Side-chain changes in a helical minibinder against a phage protein

The surface that the binder covers on its target, a phage protein, is a long helical stretch where hydrophobic and charged side chains alternate, together with adjoining strands and loops. The binder lays two helices along it. All structures and binding effects here are model predictions, and experiments might show otherwise.

Target sequence: MELVNVTNGQIEIQQEALSKLKSFQEYKKEMDKLEKDIKKNILEAMENNGIKSFENDVVKISYVEPYTRTTIDTKLVNELGLMHQLSKETQVKSSVKVTWK

Starting binder, 77 residues: SKEAIKEVINEMFKAFHEFRKLYEKFAKLMKKALSSSDSESSAAEIDEIDDNMKNDFKKFLKKLKKAQKKLIKLMKQ

Here is the predicted structure of the unmutated complex.
């Protein structure tokens, strides 16, 4: 039995290509996870060293100060059965704004 | 120092930028190869794209982890 003929070879090549495309998506997921970790380290470094912005020929990074916004507390709404009557202020945590050039 | 930290951050983001551009290029080439009607030429091209991407990803991952360690060490000074 040949693993690859014109029809079966096309099928096996398509399966291999799909497997490699899945590998590409896994690489992207791993890079996204690493990017999150590195952004957290960069935020800490900027805060600890008083760096508010950073810019070069490839990227501009700005420290975004914490701010407060009002949202609905769904846990409290569940306790009271009344979502439309409740709101709360939430702290939007510090972040970095990355602008690619 | 502040300047050393800025240099490491710059190194990290430049590496990310380069890798993203390369990943998008390879993803585009992979999609084109999967759409090709010439299955033997496409198979060889797909294998080459996969090998190049694996090698480049490993290089960038290692570079970024080294820069991350440098950054953490500098923050402790």
């Amino acid at each position: 039995m040949e693993l690859v003929n014109v029809t079966n070879g096309q099928i096996e090549i398509q399966q291999e290509a799909l497997s490699k495309l899945k590998s590409f998506q896994e690489y992207k997921k791993e890079m996204d996870k690493l990017e999150k970790d590195i952004k957290k380290n960069i935020l800490e470094a900027m805060e600890n060293n008083g760096i508010k912005s950073f810019e070069n020929d490839v990227v501009k990074i700005s420290y975004v100060e914490p701010y407060t916004r009002t949202t609905i507390d769904t846990k409290l709404v569940n306790e009271l059965g009344l979502m439309h009557q409740l709101s709360k202020e939430t702290q939007v945590k510090s972040s970095v704004k990355v602008t690619w050039k | 120092s502040k300047e050393a930290i800025k240099e490491v951050i710059n190194e990290m983001f430049k590496a990310f930028h380069e890798f993203r551009k390369l990943y998008e290029k390879f993803a585009k080439l992979m999609k084109k190869a999967l759409s090709s009607s010439d299955s033997e030429s496409s198979a060889a091209e797909i294998d080459e794209i996969d090998d190049n991407m694996k090698n480049d990803f490993k290089k960038f991952l290692k570079k970024l982890k080294k820069a991350q360690k440098k950054l953490i060490k500098l923050m402790k000074q």

Each mutant is made from, and compared with, the best design so far, called the baseline. Positions refer to the binder, and target residues are marked as such.

1. The first mutant changes I to Q at position 5, H to F at 17 and F to Y at 57. The original residues touch, respectively, target N49, target V58 and W100, and target Y27, E30 and M31. The calculation disfavors it and yields no reliable complex. Added polarity at 5 or 57 may be costly, but the changes cannot be separated.

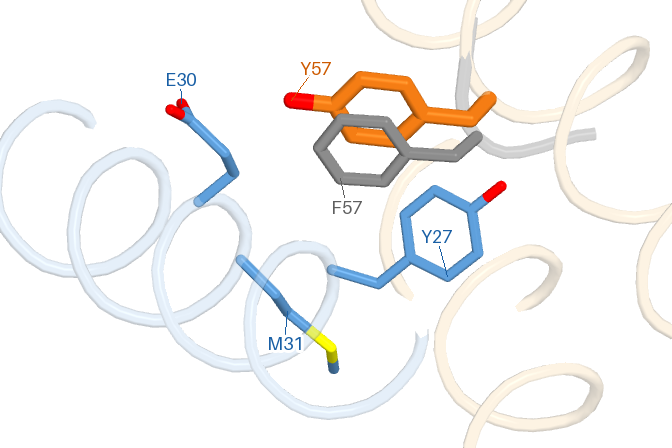
F to Y at position 57 beside target Y27, E30 and M31, with the old side chain gray, the new one orange and target residues blue. Each close-up shows one of several predicted models, with close polar atoms joined by dashes; the text follows the consensus of the predictions, so the two can differ.

2. M to G at position 30 removes a first-helix side chain that only grazes target L21. Predicted binding is about the same. Glycine remains marginally in contact, suggesting that the methionine contributes little here.

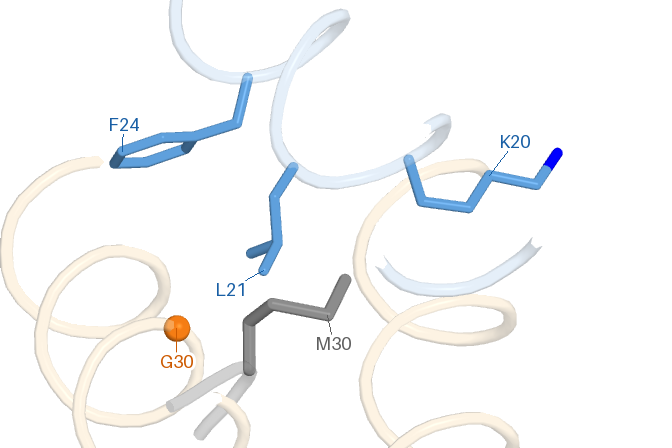
M to G at position 30, near target K20, L21 and F24.

3. This mutant changes F to Y at position 16, R to G at 20 and M to A at 53. F16 lies against target M31, L34, E35 and I38, R20 pairs with target E35, and M53 covers target F24 and Y27. A weaker binder is expected, and no dependable arrangement emerges. Lost packing, a lost salt bridge or a more flexible helix could each contribute.

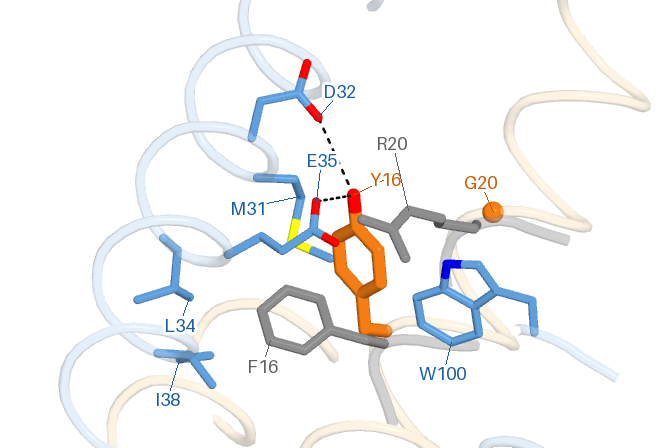
F to Y at position 16 and R to G at 20, with target M31, D32, L34, E35, I38 and W100.

4. The changes are I to L at position 5, beside target N49; A to V at 27, at the edge of target F24; and D to T at 50, salt-bridged to target K20. The calculation shows no clear preference. L5 adds target A45, V27 makes no lasting contact, and T50 touches target K20 and F24. New packing may offset the lost charge pair.

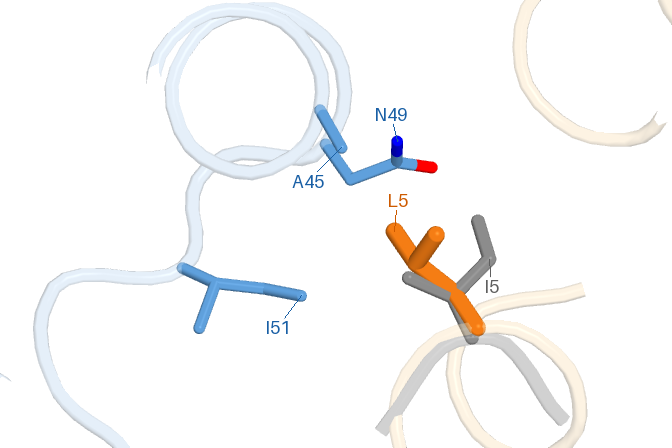
I to L at position 5, with target A45, N49 and I51.

5. K to Q at position 2, N to R at 10 and F to D at 19 all lie in the first helix. K2 touches target N49 and I51, N10 meets target F54 and hydrogen-bonds to target N56, and F19 rests on target M31. The mutant is disfavored, with no trustworthy placement. A carboxylate beside methionine is one plausible, untested cause.

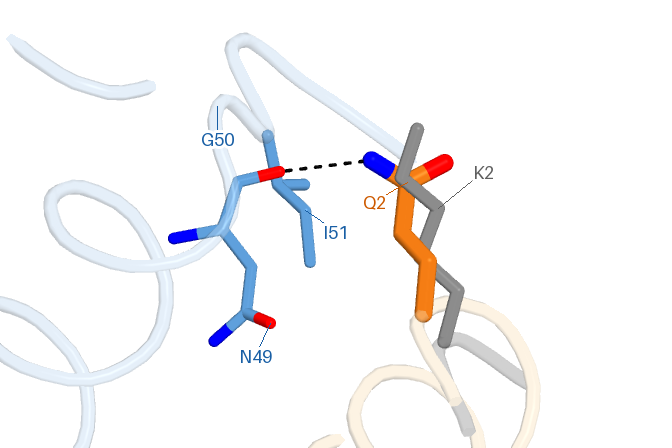
K to Q at position 2, with target N49, G50 and I51.

6. Next come F to L at position 26, against target F24; S to K at 37, a loop residue without steady contact; and A to M at 43, against target I13. This mutant is expected to be a far stronger binder and becomes the baseline. L26 keeps target F24, K37 stays free, and M43 reaches target E16 and A17. Methionine's longer reach may help, although no change is isolated.

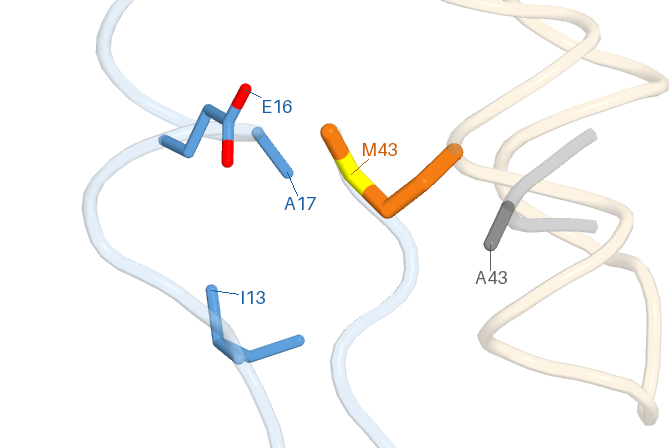
A to M at position 43, with target I13, E16 and A17.

7. I to Q at position 5 is now tested alone, replacing a residue that touches target N49 and I51. The calculation disfavors it. Glutamine hydrogen-bonds to target N49 but loses target I51. Since leucine was tolerated in mutant 4, this site probably prefers hydrophobic packing to a polar bond.

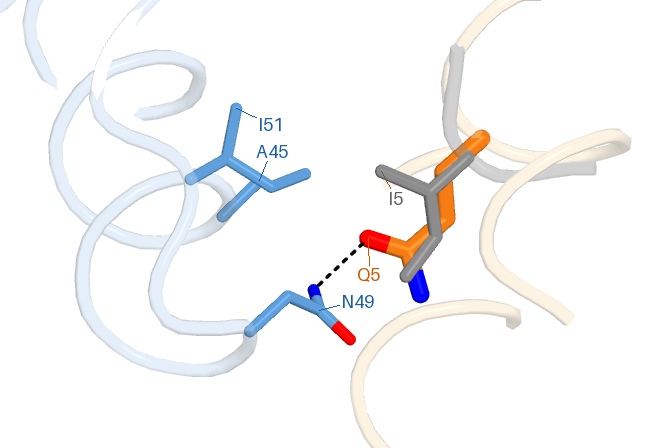
I to Q at position 5, with target A45, N49 and I51.

8. L to I at position 26 alters the shape of a side chain resting on target F24. The expected result is a weaker binder. Isoleucine retains that contact, but binder I49 loses it and binder F57 loses target L34. Branching next to the backbone may disturb how the helices sit.

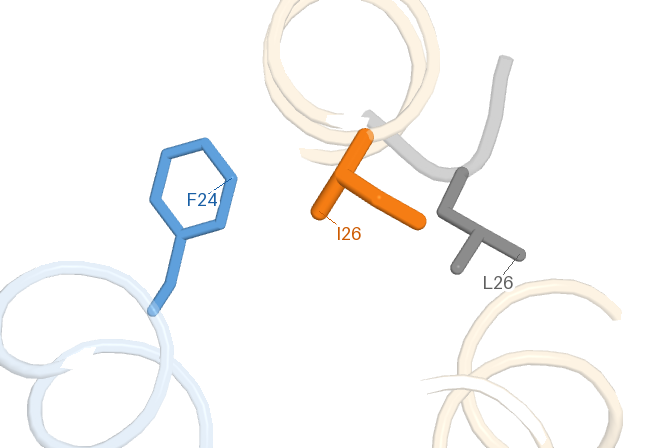
L to I at position 26, with target F24.

9. This mutant changes L to R at position 26, L to I at 64 and M to L at 75. The old residues contact, in turn, target F24, target L34 and I38, and target E44 and A45. Predicted binding hardly moves. R26 keeps target F24 and hydrogen-bonds to the backbone of target K20, despite their like charges. I64 retains only target L34, and L75 only target A45. Arginine's flexible stem may stand in for leucine.

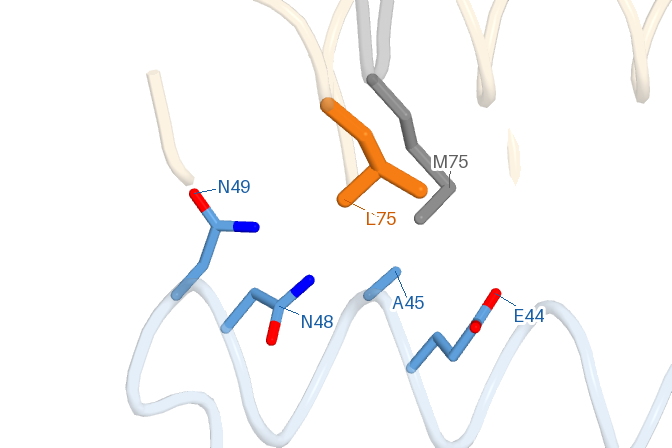
M to L at position 75, with target E44, A45, N48 and N49.

10. K to P at position 54 affects a second-helix residue lying against target Y27. The calculation is indifferent. Proline scarcely reaches that ring, while binder K37 gains a backbone hydrogen bond to target M1. Proline usually strains a helix, and the contacts do not clearly explain its tolerance.

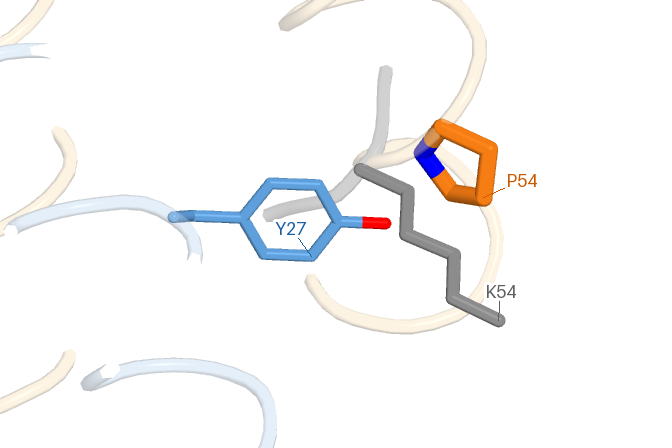
K to P at position 54, with target Y27.

11. Leucine enters at three sites: I to L at position 9, and F to L at 16 and 57. I9 touches target I42 and F54; F16, target M31, L34, E35 and I38; and F57, target Y27, E30 and L34. The mutant is expected to bind about as well as the baseline. L9 keeps its partners, L16 exchanges target L34 and I38 for W100, and L57 only brushes target F24. Neither ring appears essential.

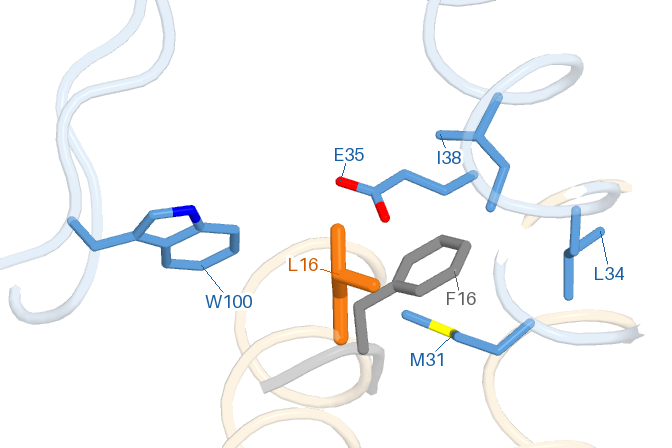
F to L at position 16, with target M31, L34, E35, I38 and W100.

12. N to D at position 10 puts a charge on a residue hydrogen-bonded to target N56. The calculation favors this mutant, making it the baseline. Aspartate keeps the bond and also contacts target F54. A carboxylate may be the better acceptor for the target's amide.

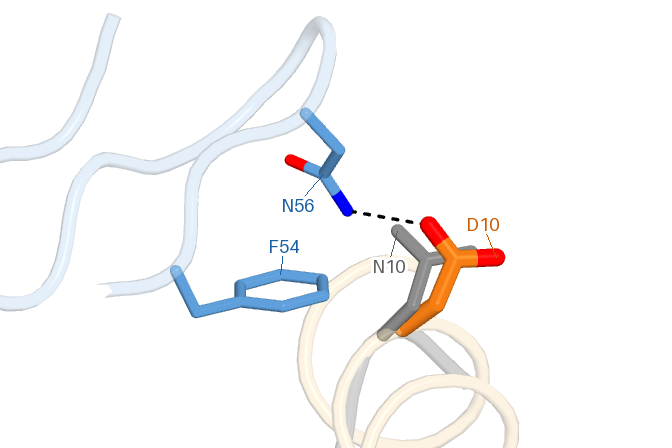
N to D at position 10, with target F54 and N56.

13. The changes are F to A at position 13, K to R at 14 and I to Q at 72. F13 sits among target I42, V59, I61, V98 and W100, K14 skims target N56, D57 and V58, and I72 has no steady partner. A stronger binder is expected, and all three are carried forward. A13 touches only target V59 and W100, R14 forms a salt bridge with target D57, and Q72 stays off the interface. The charge pair or relief of crowding could be responsible.

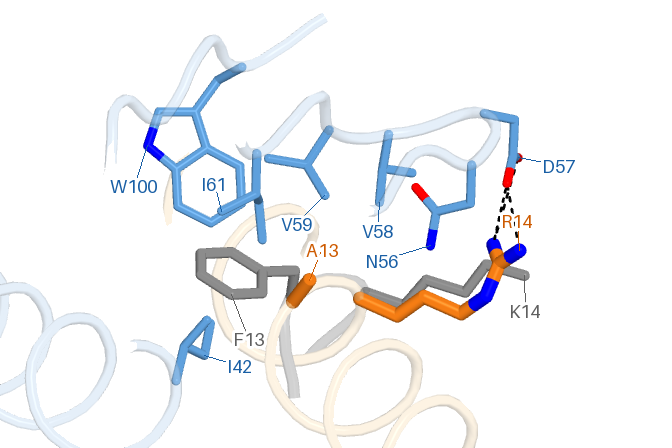
F to A at position 13 and K to R at 14, with target I42, N56, D57, V58, V59, I61 and W100.

14. This mutant changes K to Y at position 37, M to W at 53 and F to Y at 60. K37 bonds to target M1 through the backbone, M53 covers target F24 and Y27, and F60 meets target L34 and I38. It is disfavored by the calculation. Y37 moves to target E2, W53 keeps only target Y27, and Y60 loses steady contact. Extra bulk and polarity may fit these hydrophobic patches poorly.

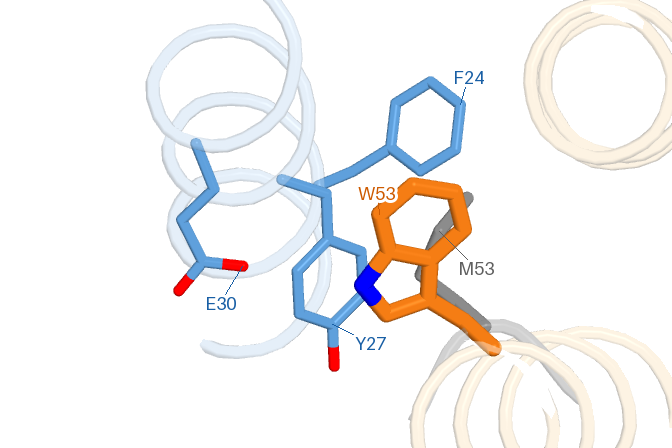
M to W at position 53, with target F24, Y27 and E30.

15. K to L at position 6 alters a contact with target I51 and F54, H to F at 17 one with target V58 and W100, and F to W at 57 one with target Y27, E30 and L34. Expected binding is essentially unchanged. All keep their partners, with F17 adding target K101 and W57 adding target M31. Binder F60 loses target I38, which may cancel any gain.

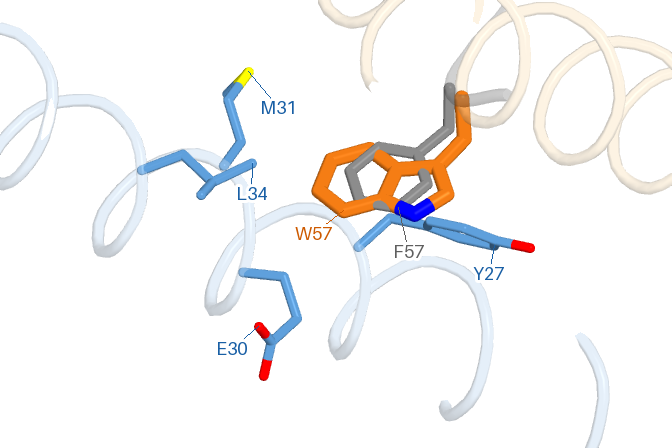
F to W at position 57, with target Y27, E30, M31 and L34.

16. Here the changes are R to Q at position 14, F to N at 16 and M to L at 75. R14 pairs with target D57; F16 touches target M31, E35, I38 and W100; and M75 meets target A45 and N48. The calculation finds little difference. Q14 hydrogen-bonds to target D57, N16 does so to target E35, and L75 shifts to target E44. Hydrogen bonds may compensate for the lost salt bridge and ring.

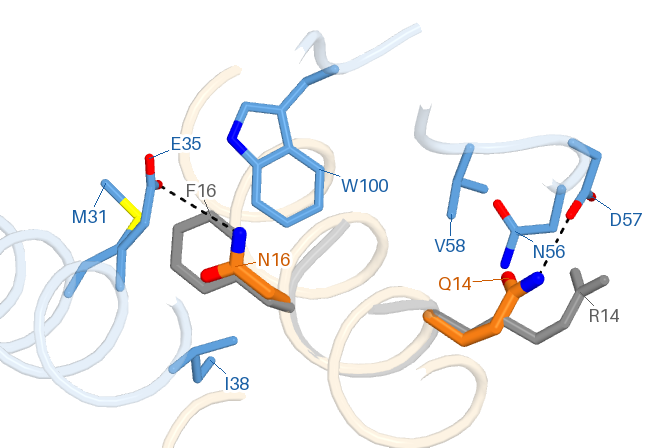
F to N at position 16 and R to Q at 14, with target M31, E35, I38, N56, D57, V58 and W100.

17. Q to M at position 68 replaces a second-helix residue hydrogen-bonded to target N41. The mutant is neither favored nor disfavored. Methionine lies against target D37 and I38, apparently trading the bond for packing of similar value.

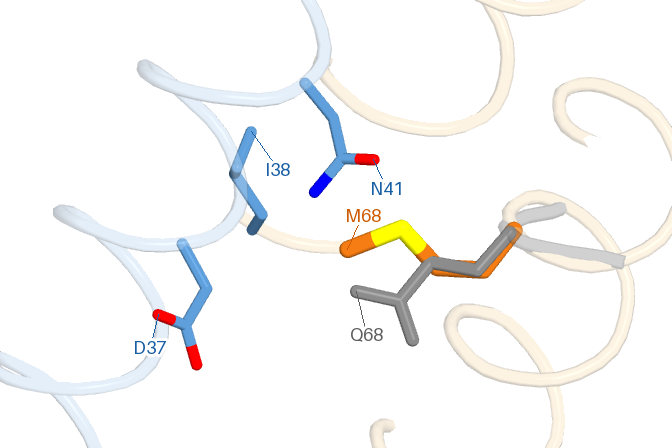
Q to M at position 68, with target D37, I38 and N41.

The best design is mutant 13, which also carries the changes of mutants 6 and 12. It is expected to be a far stronger binder than the start, and its interface is modelled with confidence.

Final sequence: SKEAIKEVIDEMARAFHEFRKLYEKLAKLMKKALSSKDSESSMAEIDEIDDNMKNDFKKFLKKLKKAQKKLQKLMKQ

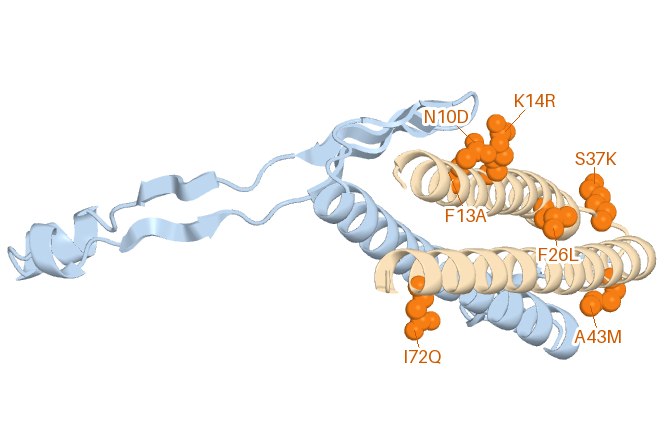
The final complex, with the target pale blue, the binder pale orange and side chains that differ from the start as orange spheres.

Against this target, the predictions favor hydrophobic coverage along both binder helices. Positions 5 and 9 suit aliphatic residues facing target I51, I42 and F54. L26 and M53 cover target F24, while F60 and L64 cover target L34 and I38. M43, beside target E16 and A17, accompanies the largest predicted gain, though it shares the credit. Position 13 can be small, and positions 16 and 57 accept several side chains.

Among polar contacts, the clearest preference is for aspartate at 10, facing target N56. The best design also pairs R14 with target D57, and D47 and D50 with target K20, although the bridges at 14 and 50 appear replaceable. The predictions argue against glutamine at 5 and isoleucine at 26. Evidence from combined changes also suggests caution with aspartate at 19, alanine or tryptophan at 53, and tyrosine in place of the interface phenylalanines at 16, 57 and 60.